Scientist: The target is the putative N-acetyltransferase YsnE from Boseongicola.

Target sequence: MTHRLEFVEAIPDGYRDILIAYLTAILPTFEAVSGIKIDAVKMADETLANPSYLLPPANRLLVAYDDTDTLVGCGSLRRIRPDAGEMKRMFVAASARGTGLGRAIFEERIAEARRMGLKWLYADTVKGNRPMINLYEKAGFDYIDRYPENANPPEFAPHLVFLRCAL

Starting minibinder: MRKLTKKEAQQKFQMFMLVLEEFIDGGNPNPTLEELLEEAGMSREEFAQVVEYVREELKREEKQ

Modelled complex:
């Protein structure tokens, strides 16, 4: 099973669809535990209202297409300092899970960070996200204290792990 | 149990949703409420207040 990965200059056709699919996968769990229904389409459109934060020149959005040219994965790389990037917003569609696509998106963003001349690559995830933590550990990321450029509020830090890789 | 301010409820909602998203992105598409609350550091009583906050915010948005 082969995927085509591409860093984009603009939000491609299908990205809105994969975002809606993602929200449609998570919001029913929230409804089940809370009784509250949130509109996946409305939330997707609000997220995409100002998409330039995903795109060059500062940032990179990687997308992945399957063999029918359907967009089935994505991941972003955010420049947080002149010499440092941050990995964010990886998503793999259910149809593409278990295919190695998540690892491919992860590895391609590291390669792009090197091509951009970055010296450091940062990341965070929740403490219970063992699959992502394993991926970072295997790639040689080191555990660190919260970095100031992290987008999550400092109050979240007790529930997160923070990691950094020398490039 | 202390009543949460709106700011505290909003932050706890954001943390809960972050935990939910990260579990799904990490390959656990069906986390239980108990797993979510434990990871978010949130009690059931706090969650009930967060749910009420979200419900009220959605009502406000429908009127705009």
């Amino acid at each position: 099973m082969t995927h085509r990965l591409e860093f984009v200059e603009a939000i491609p056709d299908g990205y809105r669809d994969i975002l809606i699919a993602y929200l449609t996968a998570i919001l029913p769990t929230f409804e089940a535990v809370s009784g509250i229904k949130i509109d996946a389409v409305k939330m997707a459109d609000e997220t995409l209202a100002n998409p330039s934060y995903l795109l060059p020149p500062a940032n990179r959005l990687l997308v992945a297409y399957d063999d029918t040219d359907t967009l089935v994965g994505c991941g972003s790389l955010r420049r947080i300092r002149p010499d440092a990037g941050e990995m964010k917003r990886m998503f793999v569609a259910a149809s593409a899970r278990g295919t190695g696509l998540g690892r491919a998106i992860f590895e391609e963003r590291i390669a792009e960070a090197r091509r951009m001349g970055l010296k450091w690559l940062y990341a965070d995830t929740v403490k219970g996200n063992r699959p992502m933590i394993n991926l970072y550990e295997k790639a040689g990321f080191d555990y660190i204290d919260r970095y100031p450029e992290n987008a999550n509020p400092p109050e979240f830090a007790p529930h997160l792990v923070f990691l950094r890789c020398a490039l | 149990m202390r009543k949460l301010t709106k700011k505290e409820a909003q932050q706890k909602f954001q943390m809960f949703m972050l935990v939910l998203e990260e579990f799904i992105d990490g390959g656990n598409p069906n986390p239980t409420l108990e797993e979510l609350l434990e990871e978010a550091g949130m009690s059931r009583e706090e969650f009930a207040q967060v749910v009420e906050y979200v419900r009220e915010e959605l009502k406000r948005e429908e009127k705009q």

Every structure and binding outcome here is a computer prediction, not a measurement.

Binder Ile24, in helix 1, rests against target Ile26. Would Ile24→Asp be considered an affinity-maturing change?

Colleague: No, predicted affinity stays flat. Asp24 still touches Ile26 and adds a salt bridge to target Arg97, which may only repay the cost of taking water away from the charges. The starting design remains the current lead.

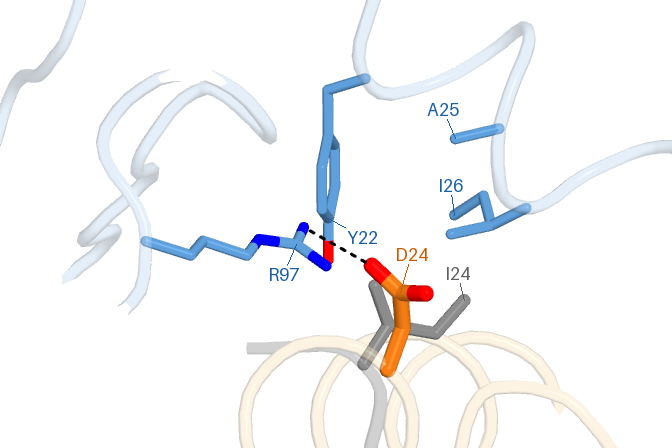
Ile24→Asp near target Ile26 and Arg97, with the old side chain gray, the new one orange and target residues blue. Each close-up shows one of several predicted models, with close polar atoms joined by dashes; some don't hold up in repeat predictions, and the text doesn't count them.

Scientist: Binder Glu21 contacts target Tyr22 and Ile26, Glu39 hydrogen-bonds to target His159 and the Lys127 and Gly128 backbone, and Leu58 grazes target Ile36 and Lys37. Would Glu21→Asp + Glu39→Leu + Leu58→Phe be a gain or a loss for binding?

Colleague: A large predicted loss, with no reliable placement on the target. Leucine cannot make Glu39's side-chain hydrogen bonds, and aspartate shortens the reach at 21. Either could matter, but the changes are not separated.

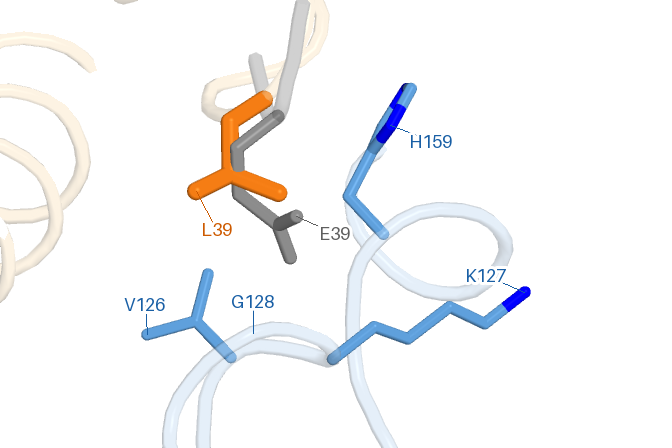
Glu39→Leu beside target Lys127, Gly128 and His159.

Scientist: Binder Val19 brushes target Val126, Leu20 lies against target Thr29 and Phe30, and Leu33, in helix 2, meets target Val33. Will Val19→Ala + Leu20→Met + Leu33→Val let the binder engage the target more strongly?

Colleague: No, far less strongly in the prediction, and the bound arrangement is uncertain. Shrinking two hydrophobic side chains while making another more flexible may loosen the fit.

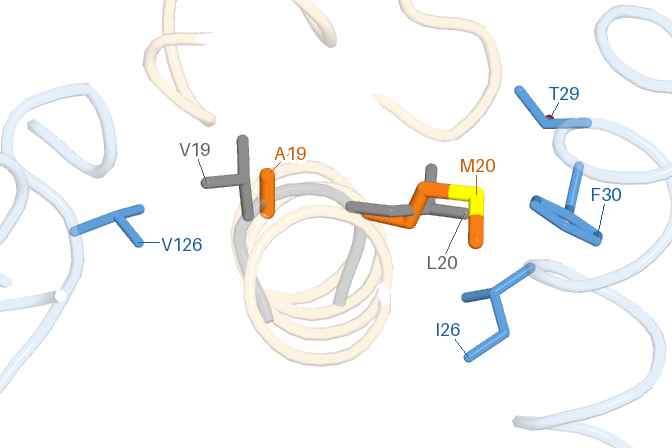
Leu20→Met and Val19→Ala with target Thr29, Phe30 and Val126.

Scientist: Binder Asp25 lightly touches target Tyr22, Met90 and Phe91, while Phe47, in helix 3, covers target Val33 and Ser34. Would Asp25→Trp + Phe47→Arg mature affinity?

Colleague: No, it erodes predicted affinity, and no dependable pose emerges. Tryptophan may be too bulky, or charged arginine may suit the nonpolar Val33 poorly.

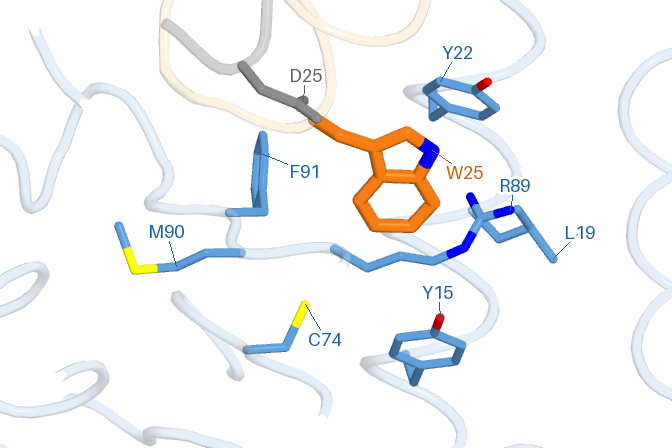
Asp25→Trp among target Tyr22, Arg89, Met90 and Phe91.

Scientist: Binder Met15, in helix 1, sits against target Phe156 and His159. Would Met15→Phe be a gain or a loss?

Colleague: A predicted gain, and this candidate becomes the current lead. Phe15 keeps those partners and reaches target Leu160, probably because a broad, rigid ring fills this aromatic patch better. Nearby, binder Gln11 picks up target Pro153, and binder Lys12 meets Phe156.

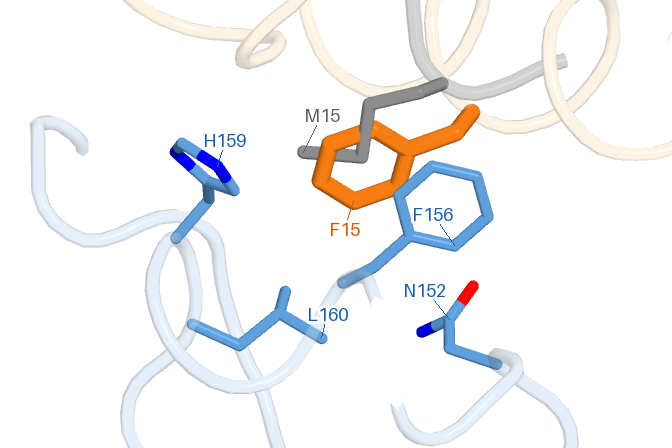
Met15→Phe with target Phe156, His159 and Leu160.

Scientist: Binder Gln11 now touches target Pro153, Leu36 meets target Val33, and Val51 contacts target Ser34 and Ile36. Will Gln11→Gly + Leu36→Tyr + Val51→Pro make engagement stronger?

Colleague: No, it is predicted to be much weaker, without a trustworthy docking position. Glycine and proline could destabilize helices 1 and 3, and tyrosine may be too large at 36.

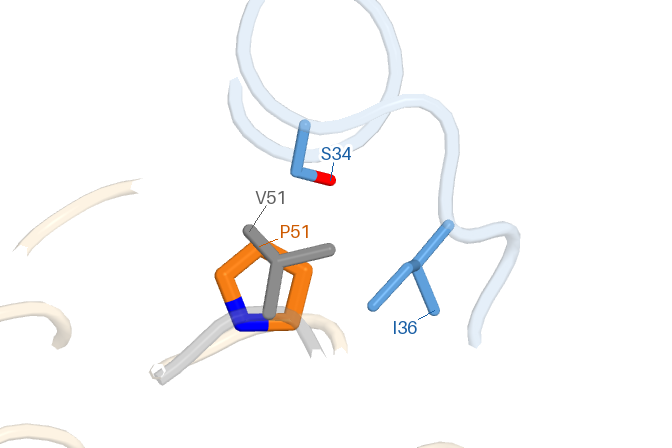
Val51→Pro, laid onto the earlier design's pose, beside target Ser34 and Ile36.

Scientist: Binder Ile24 still leans on target Ile26. Would Ile24→Met count as affinity-maturing?

Colleague: No, modelled affinity is about level, so isoleucine stays. Methionine touches the same neighbor. Since aspartate also makes little difference, this position seems tolerant.

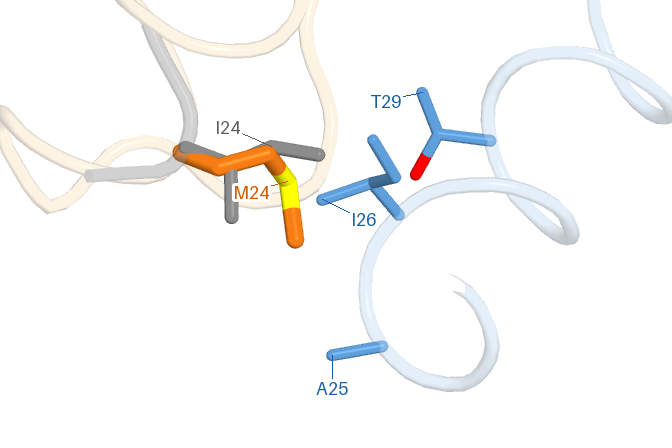
Ile24→Met near target Ala25, Ile26 and Thr29.

Scientist: Binder Gly26, in helix 1, has no consistent target partner. Is Gly26→Phe a gain or a loss for binding?

Colleague: A computed gain, and it joins the current lead. The ring lies against target Gly128 and Asn129. Covering surface that glycine cannot reach likely helps, and replacing glycine may steady the helix, though binder Asp25 loses a hydrogen bond to target Tyr22.

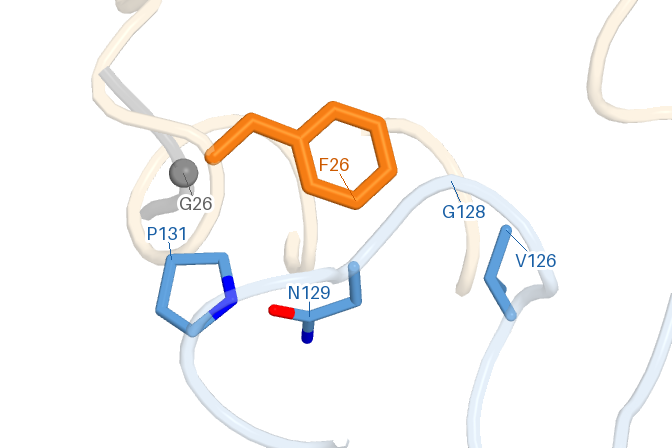
Gly26→Phe beside target Gly128 and Asn129.

Scientist: Binder Arg55, in helix 3, rests on target Ile36. Will Arg55→Asn let the binder hold on more strongly?

Colleague: No, about as strongly by prediction, so arginine stays. Asparagine also contacts Ile36, suggesting that neither length nor positive charge is essential here.

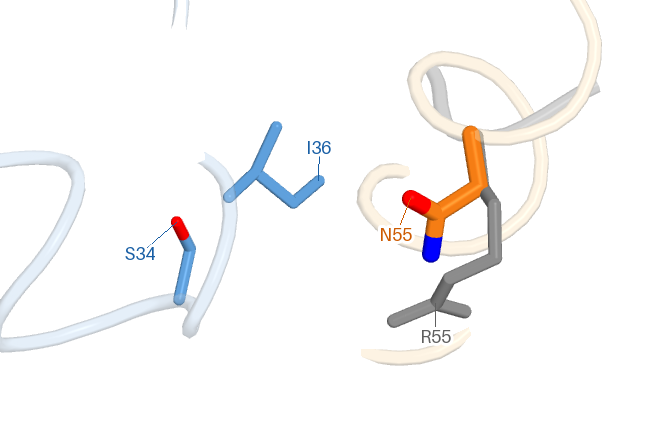
Arg55→Asn with target Ser34 and Ile36.

Scientist: Binder Phe15 spans target Phe156, His159 and Leu160. Would Phe15→Ile mature affinity?

Colleague: No, it lowers predicted affinity. Isoleucine keeps Phe156 and His159 but, like methionine, misses Leu160, and binder Gln11 and Lys12 lose contact with Phe156. The ring's reach and shape appear to matter beyond hydrophobicity alone.

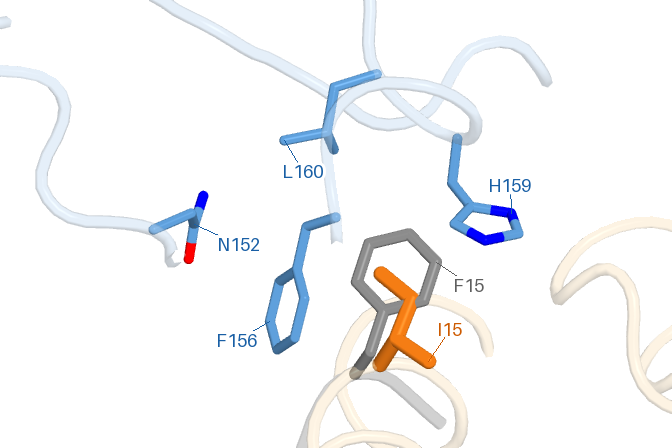
Phe15→Ile with target Phe156, His159 and Leu160.

Scientist: Binder Val19 only skims target Val126. Would Val19→Glu be a gain or a loss?

Colleague: A large predicted loss, leaving no well-defined complex. Glutamate probably brings an unpaired charge into nonpolar surroundings. Even a residue with little contact can be restricted in its chemistry.

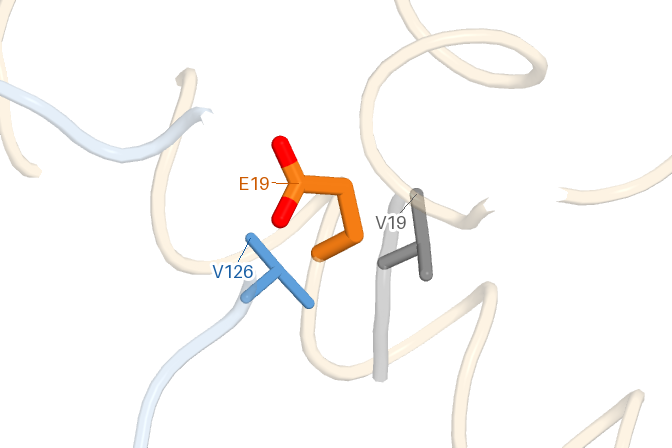
Val19→Glu beside target Val126.

Scientist: Binder Gln11 contacts target Pro153 and Phe156, and Leu18 just reaches target Arg89 and Asn152. Will Gln11→Asp + Leu18→Gln let the binder engage more strongly?

Colleague: Yes, more strongly as modelled, and both enter the current lead. Asp11 keeps the same partners, while Gln18 hydrogen-bonds to Asn152. Binder Val19 and Glu22 also settle against target Val126 and Thr125, respectively. An amide may suit the polar neighbors of position 18, but neither change can be credited alone.

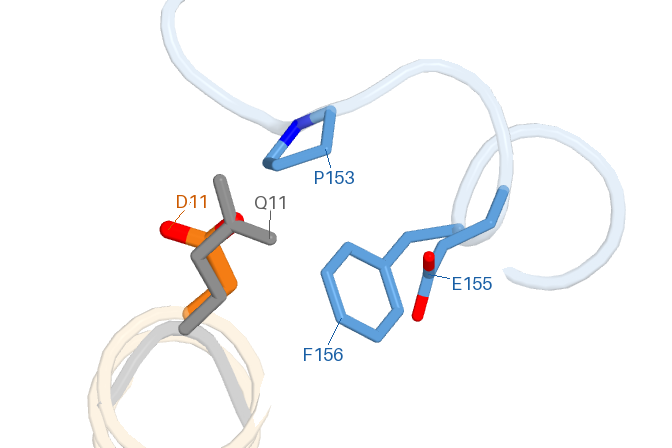
Gln11→Asp near target Pro153, Glu155 and Phe156.

Scientist: Binder Asp11 touches target Pro153 and Phe156, Phe13 meets target Phe30, and Glu38 grazes target His159. Would Asp11→His + Phe13→Leu + Glu38→Arg be affinity-maturing?

Colleague: No, expected affinity hardly moves, and the current lead stands. His11 and Leu13 preserve the contacts, while Arg38 finds no stable partner. These positions seem permissive, although opposing effects could cancel.

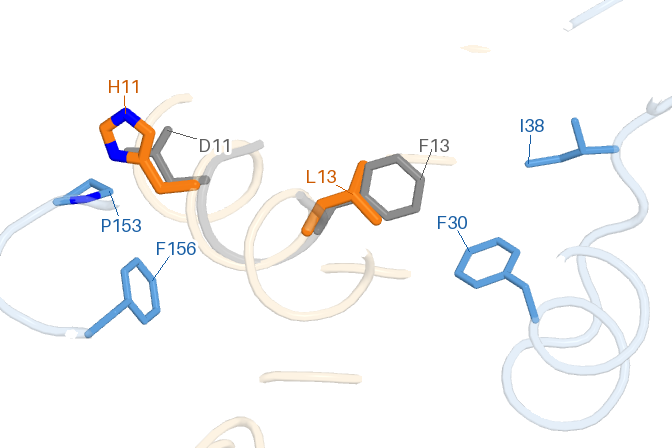
Asp11→His and Phe13→Leu with target Phe30, Pro153 and Phe156.

Scientist: Binder Leu36, in helix 2, now only brushes target Val33. Is Leu36→Phe a gain or a loss?

Colleague: A large loss in predicted binding. Phe36 does press against Val33, while binder Val19 loses its contact with target Val126. The contacts hardly explain so large a drop. A ring may disturb how the binder's helices fit together, which would also agree with the candidate carrying Tyr36.

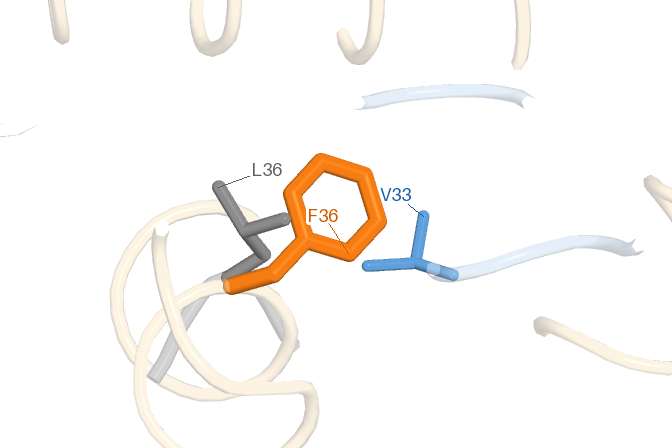
Leu36→Phe beside target Val33.

Scientist: Binder Phe23 has no steady partner, Asp25 now forms a salt bridge with target Arg89, and Phe47 covers target Val33 and Ser34. Will Phe23→Leu + Asp25→Met + Phe47→Trp strengthen engagement?

Colleague: Yes, predicted binding is stronger, and the current lead takes all three. Leu23 reaches target Gly128, Met25 trades the salt bridge for contact with target Phe91, and Trp47 keeps the old ring's partners. Binder Phe26 gains target Met90 and Met132, though binder Phe16 leaves Val33. Broader nonpolar packing plausibly outweighs the lost charge pair, but each change's share is unknown.

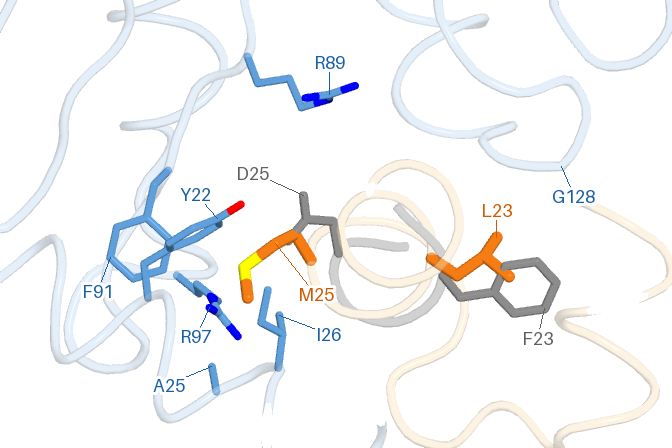
Asp25→Met and Phe23→Leu with target Arg89, Phe91 and Gly128.

Scientist: Binder Gln18 lies against target Arg89 and Val126 and hydrogen-bonds to target Asn152. Would Gln18→Asn mature affinity?

Colleague: No, computed affinity stays flat, so glutamine remains. The shorter amide only grazes Asn152, which binder Phe15 now contacts. Either that compensates, or the hydrogen bond contributes little.

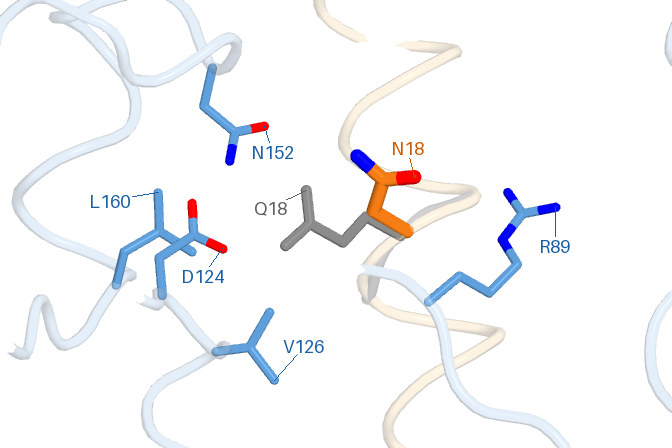
Gln18→Asn among target Arg89, Val126 and Asn152.

Scientist: Which design comes out best overall?

Colleague: The one carrying Gln11→Asp + Met15→Phe + Leu18→Gln + Phe23→Leu + Asp25→Met + Gly26→Phe + Phe47→Trp. Its predicted binding is far better than the starting design's, and its interface is modelled with confidence.

Final sequence: MRKLTKKEAQDKFQFFMQVLEELIMFGNPNPTLEELLEEAGMSREEWAQVVEYVREELKREEKQ

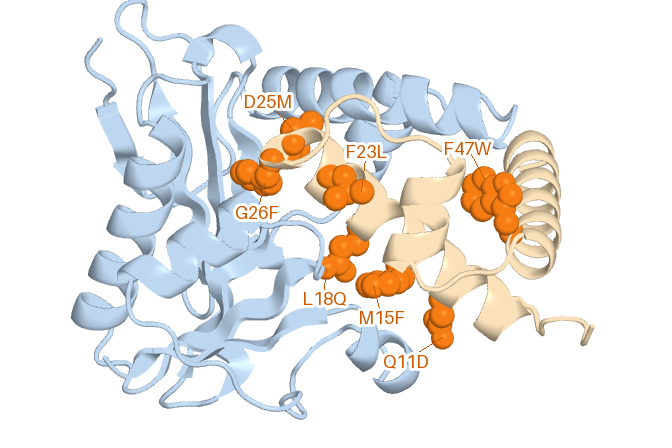
The final complex, with the target pale blue, the binder pale orange and side chains that differ from the start as orange spheres.

Scientist: What does this target want from a binder?

Colleague: The predictions favor broad hydrophobic contact, carried mostly by helix 1. The clearest evidence is for phenylalanine at binder position 15, against target Phe156, His159 and Leu160, and at 26, which ends up against target Met90 and Met132. Binder Leu23, Met25 and Trp47 are favored as a group, as are Asp11 and Gln18.

The modelled interface also keeps binder Phe13, Phe16, Met17 and Leu20 around target Phe30, with nonpolar residues from helices 2 and 3 covering target Val33, Ser34 and Ile36. Binder glutamates supply polar contacts, though none is tested alone: Glu21 to target Tyr22 and Arg89, Glu22 to target Thr125 and Asn129, and Glu39 to the target's Gly128 backbone.

Binder positions 24 and 55 appear tolerant, and an added salt bridge need not help. The predictions argue against negative charge at 19, an aromatic ring at 36 and giving up the ring at 15. Less certainly, because those changes come in combinations, they also disfavor putting glycine or proline into helices and trimming hydrophobic side chains at the interface.